Side-chain edits to a nanobody against a Pseudomonas RNA-directed DNA polymerase

The target is an RNA-directed DNA polymerase from Pseudomonas, possibly just one domain of it.

Target sequence: MSLGRLRDRLRGLLRRARGCKMANVIERINPVLRGWAGYFKLSQSKRPLEELDGWVRHKLRCVVWRQWKQPATRVRNLMRLGLSEARASKSASNGRGPWWNSGAAHMNQALPKKLWDRLGLVSILDAINRLSRIT

Starting nanobody: QVQLQESGGGLVQPGGSLRLSCAASGFTVDDGVMSWVRQAPGEGREWVSSIVPALGFTWYADSVKGRFTIARDNVKNTLYLLMDSLKSDDTAVYYCAKAKGMVGPDEYDYWGQGTQVTVSS

Predicted structure:
């Protein structure tokens, strides 16, 4: 049982997500994340789990960036998510690929962890912490 | 000045339907995250549904999934909650709420006064 196998499983699910509504994507990956939280609840180190949770959010931001497709749509949606027009314009046409943009400040600001939590995305680390608090 | 005004509540029989409206001013309903939250007497506030137009996302609490639909009308600058198959457990004051900026849907800065929904059996 390894984090590498979890990443590979999630890559497969997310590769098929490009034509899907984000709510359906989250519904498909959540059971996988919850199941693995059970396997990792006795983990000695939380750092790899934090990195995995961050990686999942990064992948989802990448799906969103690709779904927006065009710079004009990216500007409009970044502004809807609270960026200034100047920041959104600069970010939407910077010549970088989807993975770079999804890890950059503009996409982290637009789609922060709190938003993903509200949308119902499971965090493996948060799920483990909840399991540890049950007596 | 950001203002939210709910309407459309009322008394309805189990299995009935209602449409709640939330008229917004001072911002567009496309901005950020908007939500419906309800509060039954003596209970805490319970999140019902959210919409994030930039993501094309709508989300629902498990208790209402399949029965409620969140929607918006940009021309009227209004958020809606379409409620079908109502149950007595849905009796509550319903609020629309807006998160400021990009902080996500679980931190609401602006609230309406609420509209009462009563499902009598």
């Amino acid at each position: 049982m390894s984090l590498g196998r979890l990443r590979d499983r999630l890559r497969g699910l997310l590769r098929r997500a490009r034509g899907c509504k984000m709510a359906n994507v989250i519904e498909r990956i959540n059971p996988v994340l919850r199941g693995w939280a059970g396997y990792f609840k006795l983990s000695q180190s939380k750092r790899p789990l934090e990195e995995l949770d961050g990686w999942v959010r990064h992948k989802l931001r990448c799906v969103v960036w690709r779904q927006w497709k065009q710079p004009a749509t990216r500007v409009r949606n970044l502004m809807r998510l609270g960026l200034s027009e100047a920041r959104a314009s600069k970010s939407a046409s910077n010549g970088r690929g989807p993975w770079w943009n999804s890890g950059a400040a503009h996409m982290n600001q637009a789609l922060p962890k709190k938003l993903w939590d509200r949308l119902g995305l499971v965090s493996i680390l948060d799920a483990i912490n909840r399991l540890s608090r049950i007596t | 000045q950001v203002q939210l005004q709910e309407s459309g509540g009322g008394l309805v029989q189990p299995g009935g339907s209602l449409r709640l409206s939330c008229a917004a001013s001072g911002f567009t309903v496309d901005d950020g995250v908007m939500s419906w939250v309800r509060q039954a007497p003596g209970e805490g506030r319970e999140w019902v549904s959210s919409i994030v137009p930039a993501l094309g996302f709508t989300w629902y609490a498990d208790s209402v999934k399949g029965r409620f639909t969140i929607a918006r009308d940009n021309v009227k600058n209004t958020l809606y909650l379409l409620m079908d198959s109502l149950k007595s457990d849905d009796t509550a004051v319903y609020y629309c709420a807006k998160a400021k900026g990009m902080v996500g849907p679980d931190e609401y800065d602006y609230w309406g006064q609420g509209t009462q929904v009563t499902v009598s059996s």

All structures and binding effects here are computed, and only experiments could confirm them.

What does G32→P + P53→S do to the starting binder? With each chain numbered sequentially, G32 in CDR1 makes a backbone-to-backbone hydrogen bond with target R80, which binder P53 only grazes.

Result: Computed binding goes down. The candidate has no reliable pose, so its contacts are unknown. Proline lacks an amide hydrogen and restricts the backbone, which could disturb the bond to R80, but either edit may be responsible.

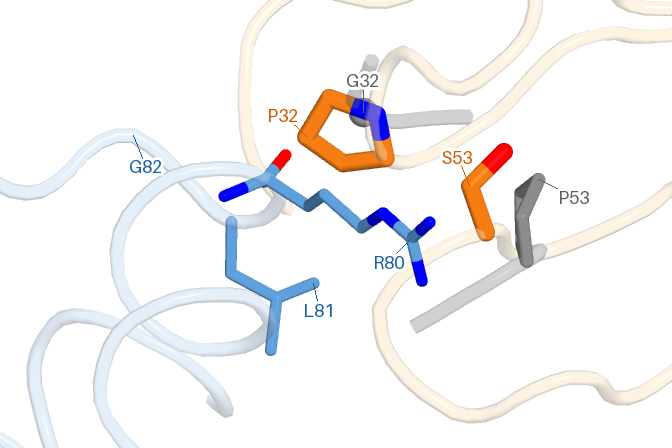
G32→P + P53→S overlaid on the earlier pose near target R80, L81 and G82, with old side chains gray, new ones orange and target residues blue. These views use one predicted model apiece and draw its polar contacts as dashes; the text goes by what most predictions agree on, which may be fewer bonds.

How does G56→D + V103→A fare? Binder G56 has no stable partner, and V103 in CDR3 brushes target K114.

Result: Predicted affinity is much higher, and both edits carry forward. D56 lightly contacts target K21, while A103 makes a backbone hydrogen bond to target R118 and binder P105 loses its own. Charge attraction and a better-seated CDR3 may both contribute.

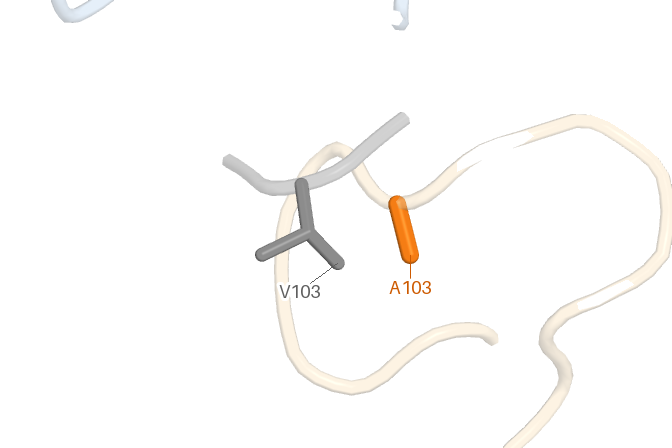
V103→A, with no target residue close enough to draw.

What about T28→S + G101→S? Neither binder residue has a steady contact with the target.

Result: Predicted binding is improved, making this the best design so far. S28 still has no partner, while S101 just reaches target R118. Serine may steady CDR3 better than glycine, though so light a contact explains little.

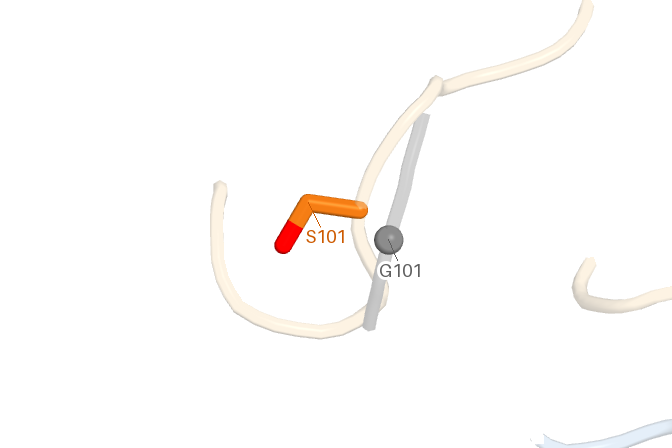
G101→S, with no target residue near enough to show.

What happens with A54→H? This CDR2 alanine nestles against target N77, R80 and L81 and makes a backbone hydrogen bond to target W68.

Result: Predicted affinity is lower. Histidine keeps the packing partners but loses the hydrogen bond. Its neighbors shift too, with binder F57 leaving target A23 and I26 for W116. The larger ring probably displaces the loop.

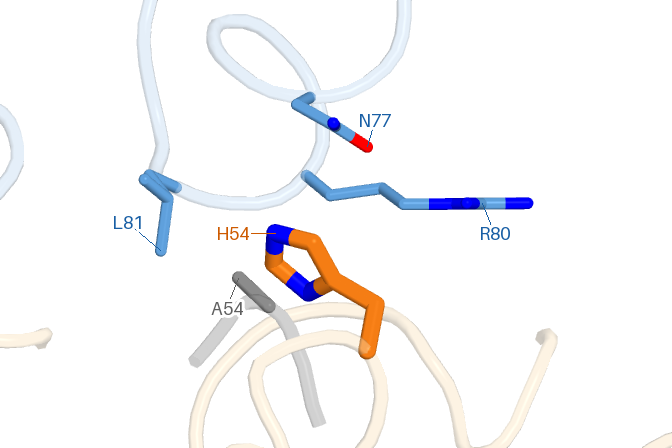
A54→H beside target N77, R80 and L81.

How does F57→I + A103→S compare? Binder F57 lies against target M22, A23, I26 and L119, while A103 skims target K114 and R118.

Result: Computed binding goes down. I57 loses A23 and I26, suggesting that isoleucine covers this hydrophobic patch less well than a ring. S103 makes only light contacts, and new polar links, including a salt bridge from binder E107 to target R118, apparently fail to compensate.

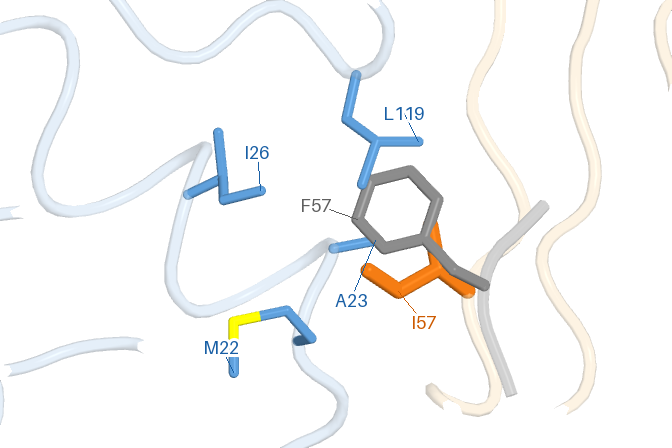
F57→I among target M22, A23, I26 and L119.

What follows from A54→L + E107→D? Binder A54 sits against target N77, R80 and L81, and E107 is in marginal contact with target R118.

Result: Predicted binding is sharply reduced. L54 loses the packing with R80 and the hydrogen bond to target W68, while D107 forms salt bridges with target K114 and R118. Crowding at 54 plausibly outweighs these new charge pairs.

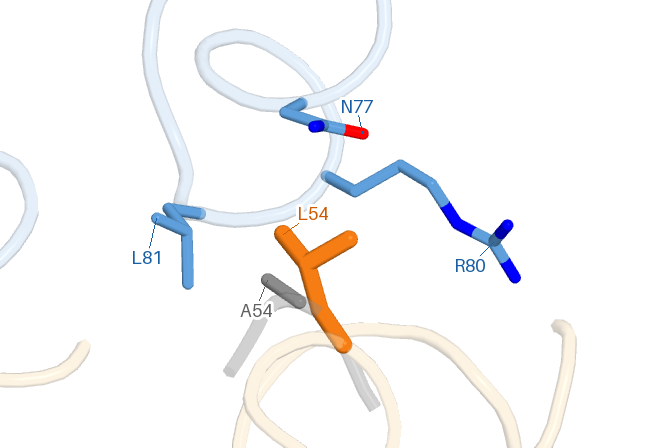
A54→L with target N77, R80 and L81.

What does D30→P change? This CDR1 aspartate rests against target R80 and forms a salt bridge with it.

Result: Predicted affinity is lower. Proline only grazes target M79 and R80, and binder A54 loses its packing with R80, although binder D31 and P53 pick up contacts there. The likely cost is a looser hold on the arginine, perhaps with an altered loop shape.

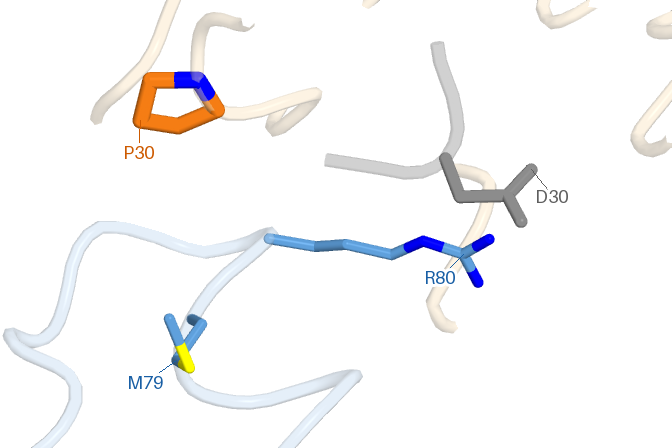
D30→P near target M79 and R80, with the old binder overlaid on the new pose.

And A54→S + P105→D? Binder A54 contacts target W68, N77, R80 and L81, while P105 lightly meets target K114 and R118.

Result: Computed binding goes down steeply. S54 keeps the W68 bond and adds one to N77, but stops packing against R80. D105 forms a salt bridge with K114. Stripping water from these polar groups may cost more than their new bonds repay.

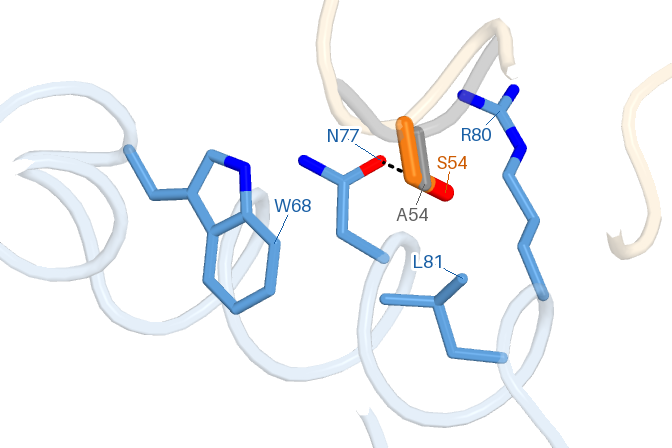
A54→S amid target W68, N77, R80 and L81.

What is the effect of G104→Y? This CDR3 glycine makes a backbone hydrogen bond to target R118.

Result: Computed binding goes up, and Y104 joins the best design so far. The tyrosine gives up that bond and merely brushes target K114. However, binder W47 now packs against R118, and P105 against target L115, so the benefit is probably indirect.

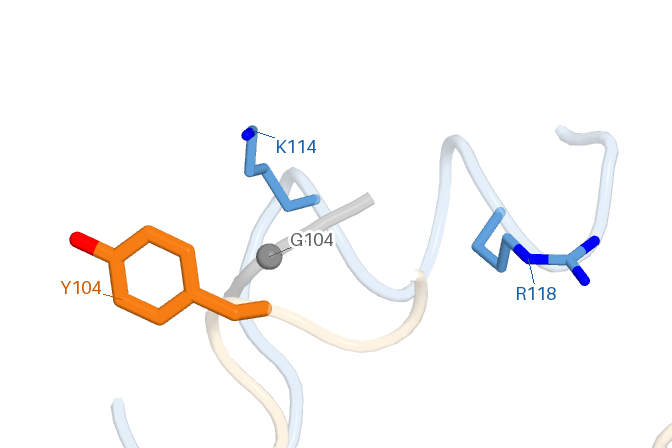
G104→Y near target K114 and R118.

Where does D56→Y + P105→Y lead? Binder D56 just reaches target K21, and P105 now lies against target K114, L115 and R118.

Result: Predicted affinity is far lower. Y56 has no stable contact. Y105 keeps proline's partners and hydrogen-bonds to the K114 backbone, but binder W59 loses its bond to the R118 backbone. Lost charge at 56 or added bulk at 105 could be responsible.

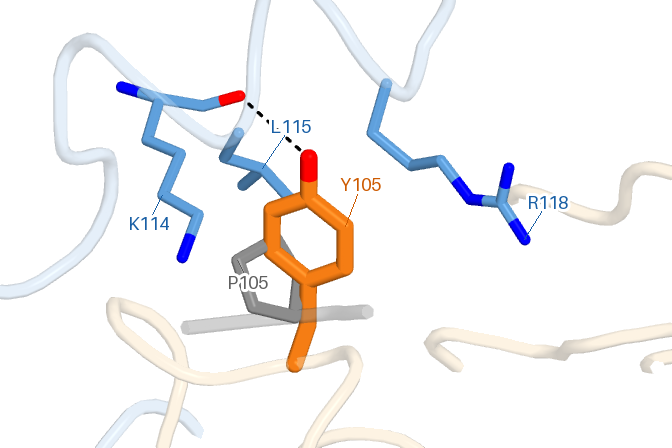
P105→Y beside target K114, L115 and R118.

What does F57→K do? The binder's phenylalanine covers target M22, A23, I26 and L119.

Result: Predicted binding is greatly reduced, and no dependable pose emerges. A charged lysine is probably a poor match for this nonpolar patch.

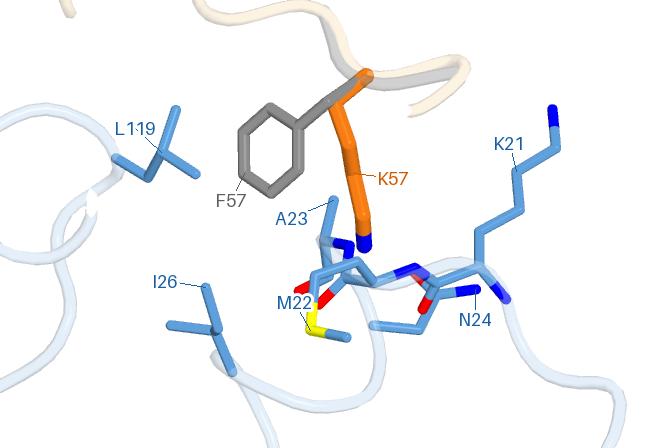
F57→K overlaid on the earlier pose, near target M22, A23, I26 and L119.

How about M102→Y + A103→F? Binder M102 fits against target L81, P112 and L115, while A103 skims target P112 and K114.

Result: This candidate's predicted affinity is much lower. Y102 loses P112, and F103 gains no contact for its extra size. Flexible methionine may follow this surface better than a rigid ring, though the edits cannot be separated.

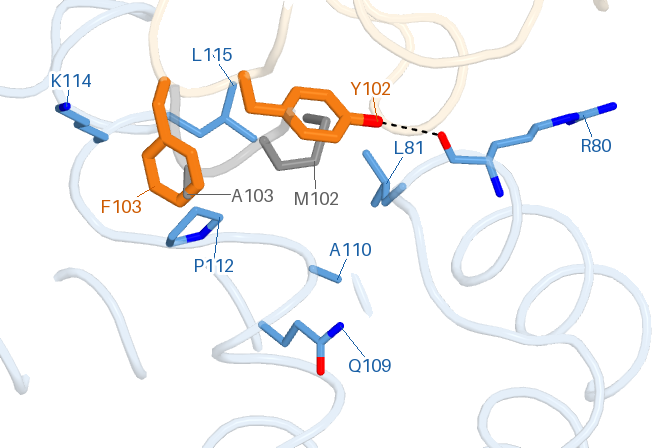
M102→Y + A103→F with target residues including L81, P112, K114 and L115.

What comes of A54→V + Y108→D? Binder A54 has its backbone bond to target W68 and packs against N77, R80 and L81, while Y108 grazes target R118.

Result: Predicted binding is reduced. V54 keeps its packing but trades the W68 bond for simple contact, and D108 has no steady partner. Binder W59 loses its hydrogen bond to R118 and P105 its packing there, so either site may contribute.

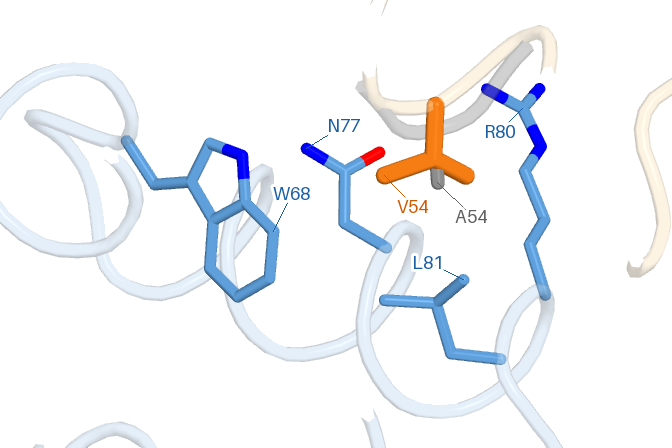
A54→V among target W68, N77, R80 and L81.

How does D30→W + P105→V turn out? Binder D30 pairs with target R80, and P105 rests on target K114, L115 and R118.

Result: Predicted binding is essentially unchanged, and the edits are not kept. W30 packs against R80 without a salt bridge, V105 makes lighter contacts, and binder A54 loses its bond to target W68. New packing by binder L55 and F57 may offset the losses.

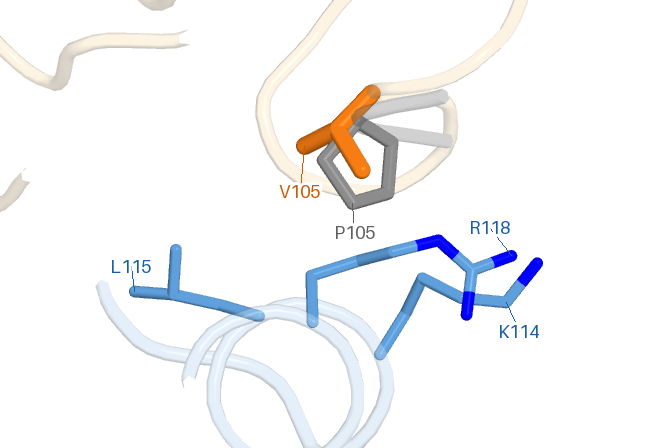
P105→V next to target K114, L115 and R118.

What happens with V33→A + L55→F? Binder V33 brushes target L115, and L55 sits against target V64 and L111.

Result: Computed binding goes down a long way. A33 loses its contact, and F55 lies against target L115 and L119 instead. The ring may not fit where leucine does, though the shortened residue at 33 could also matter.

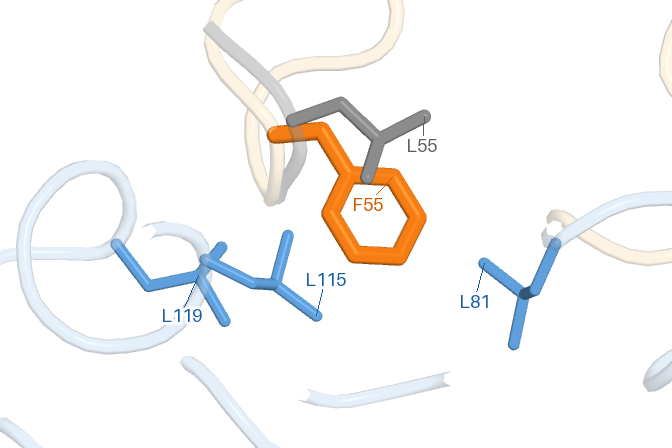
L55→F near target L81, L115 and L119, with the old binder overlaid on the new pose.

What does A103→Y + P105→Y bring? Binder A103 lightly meets target P112 and K114, and P105 packs against target K114, L115 and R118.

Result: Predicted binding is strongly reduced. Both tyrosines hydrogen-bond to K114, Y103 packs against P112, and binder D56 gains a salt bridge with target K21. These contacts do not explain the drop, although both candidates containing Y105 fare poorly.

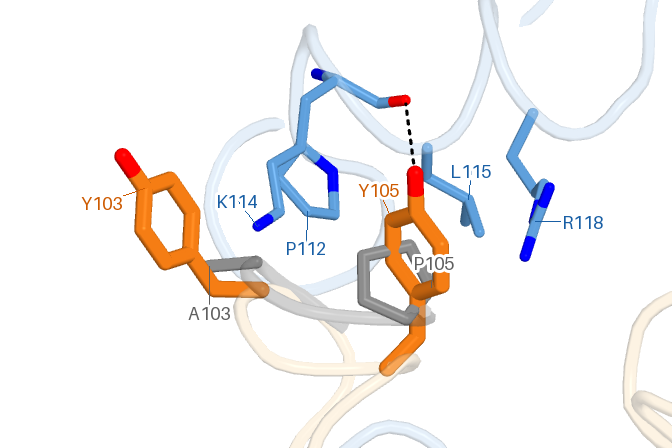
A103→Y + P105→Y with target P112, K114, L115 and R118.

The best design overall carries T28→S + G56→D + G101→S + V103→A + G104→Y. Its modeled interface is confident, and its predicted affinity is far higher than the starting nanobody's.

Final sequence: QVQLQESGGGLVQPGGSLRLSCAASGFSVDDGVMSWVRQAPGEGREWVSSIVPALDFTWYADSVKGRFTIARDNVKNTLYLLMDSLKSDDTAVYYCAKAKSMAYPDEYDYWGQGTQVTVSS

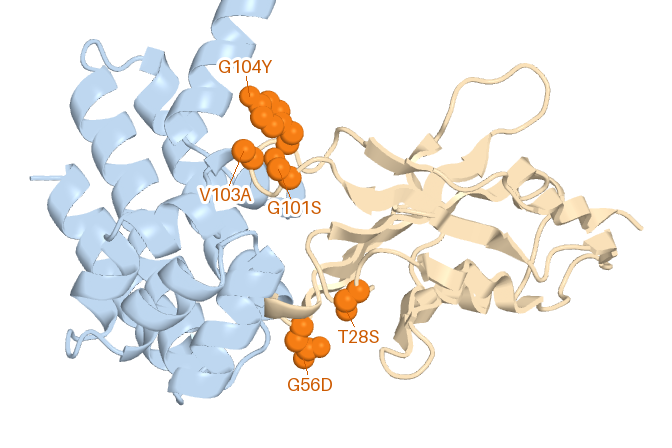
The final complex, with the target pale blue, the binder pale orange and side chains that differ from the start as orange spheres.

The predictions favor a closely fitted, largely hydrophobic interface. In CDR2, that means a small alanine at 54 against target N77, R80 and L81, leucine at 55 against target V64 and L111, and phenylalanine at 57 across target M22, A23, I26 and L119. In CDR1, D30 and the G32 backbone hold target R80, although tryptophan at 30 is tolerated alongside valine at 105.

In CDR3, they favor flexible M102 and compact P105 against target L115, with a small A103 and a tyrosine at 104, while binder W47 and W59 pack against target R118. They disfavor proline at 30, lysine at 57 and histidine at 54. Paired edits also caution against other replacements at 54, proline at 32, and aromatic rings at 55, 102, 103 or 105. Extra salt bridges and hydrogen bonds do not reliably raise predicted affinity here, where fit appears to matter more.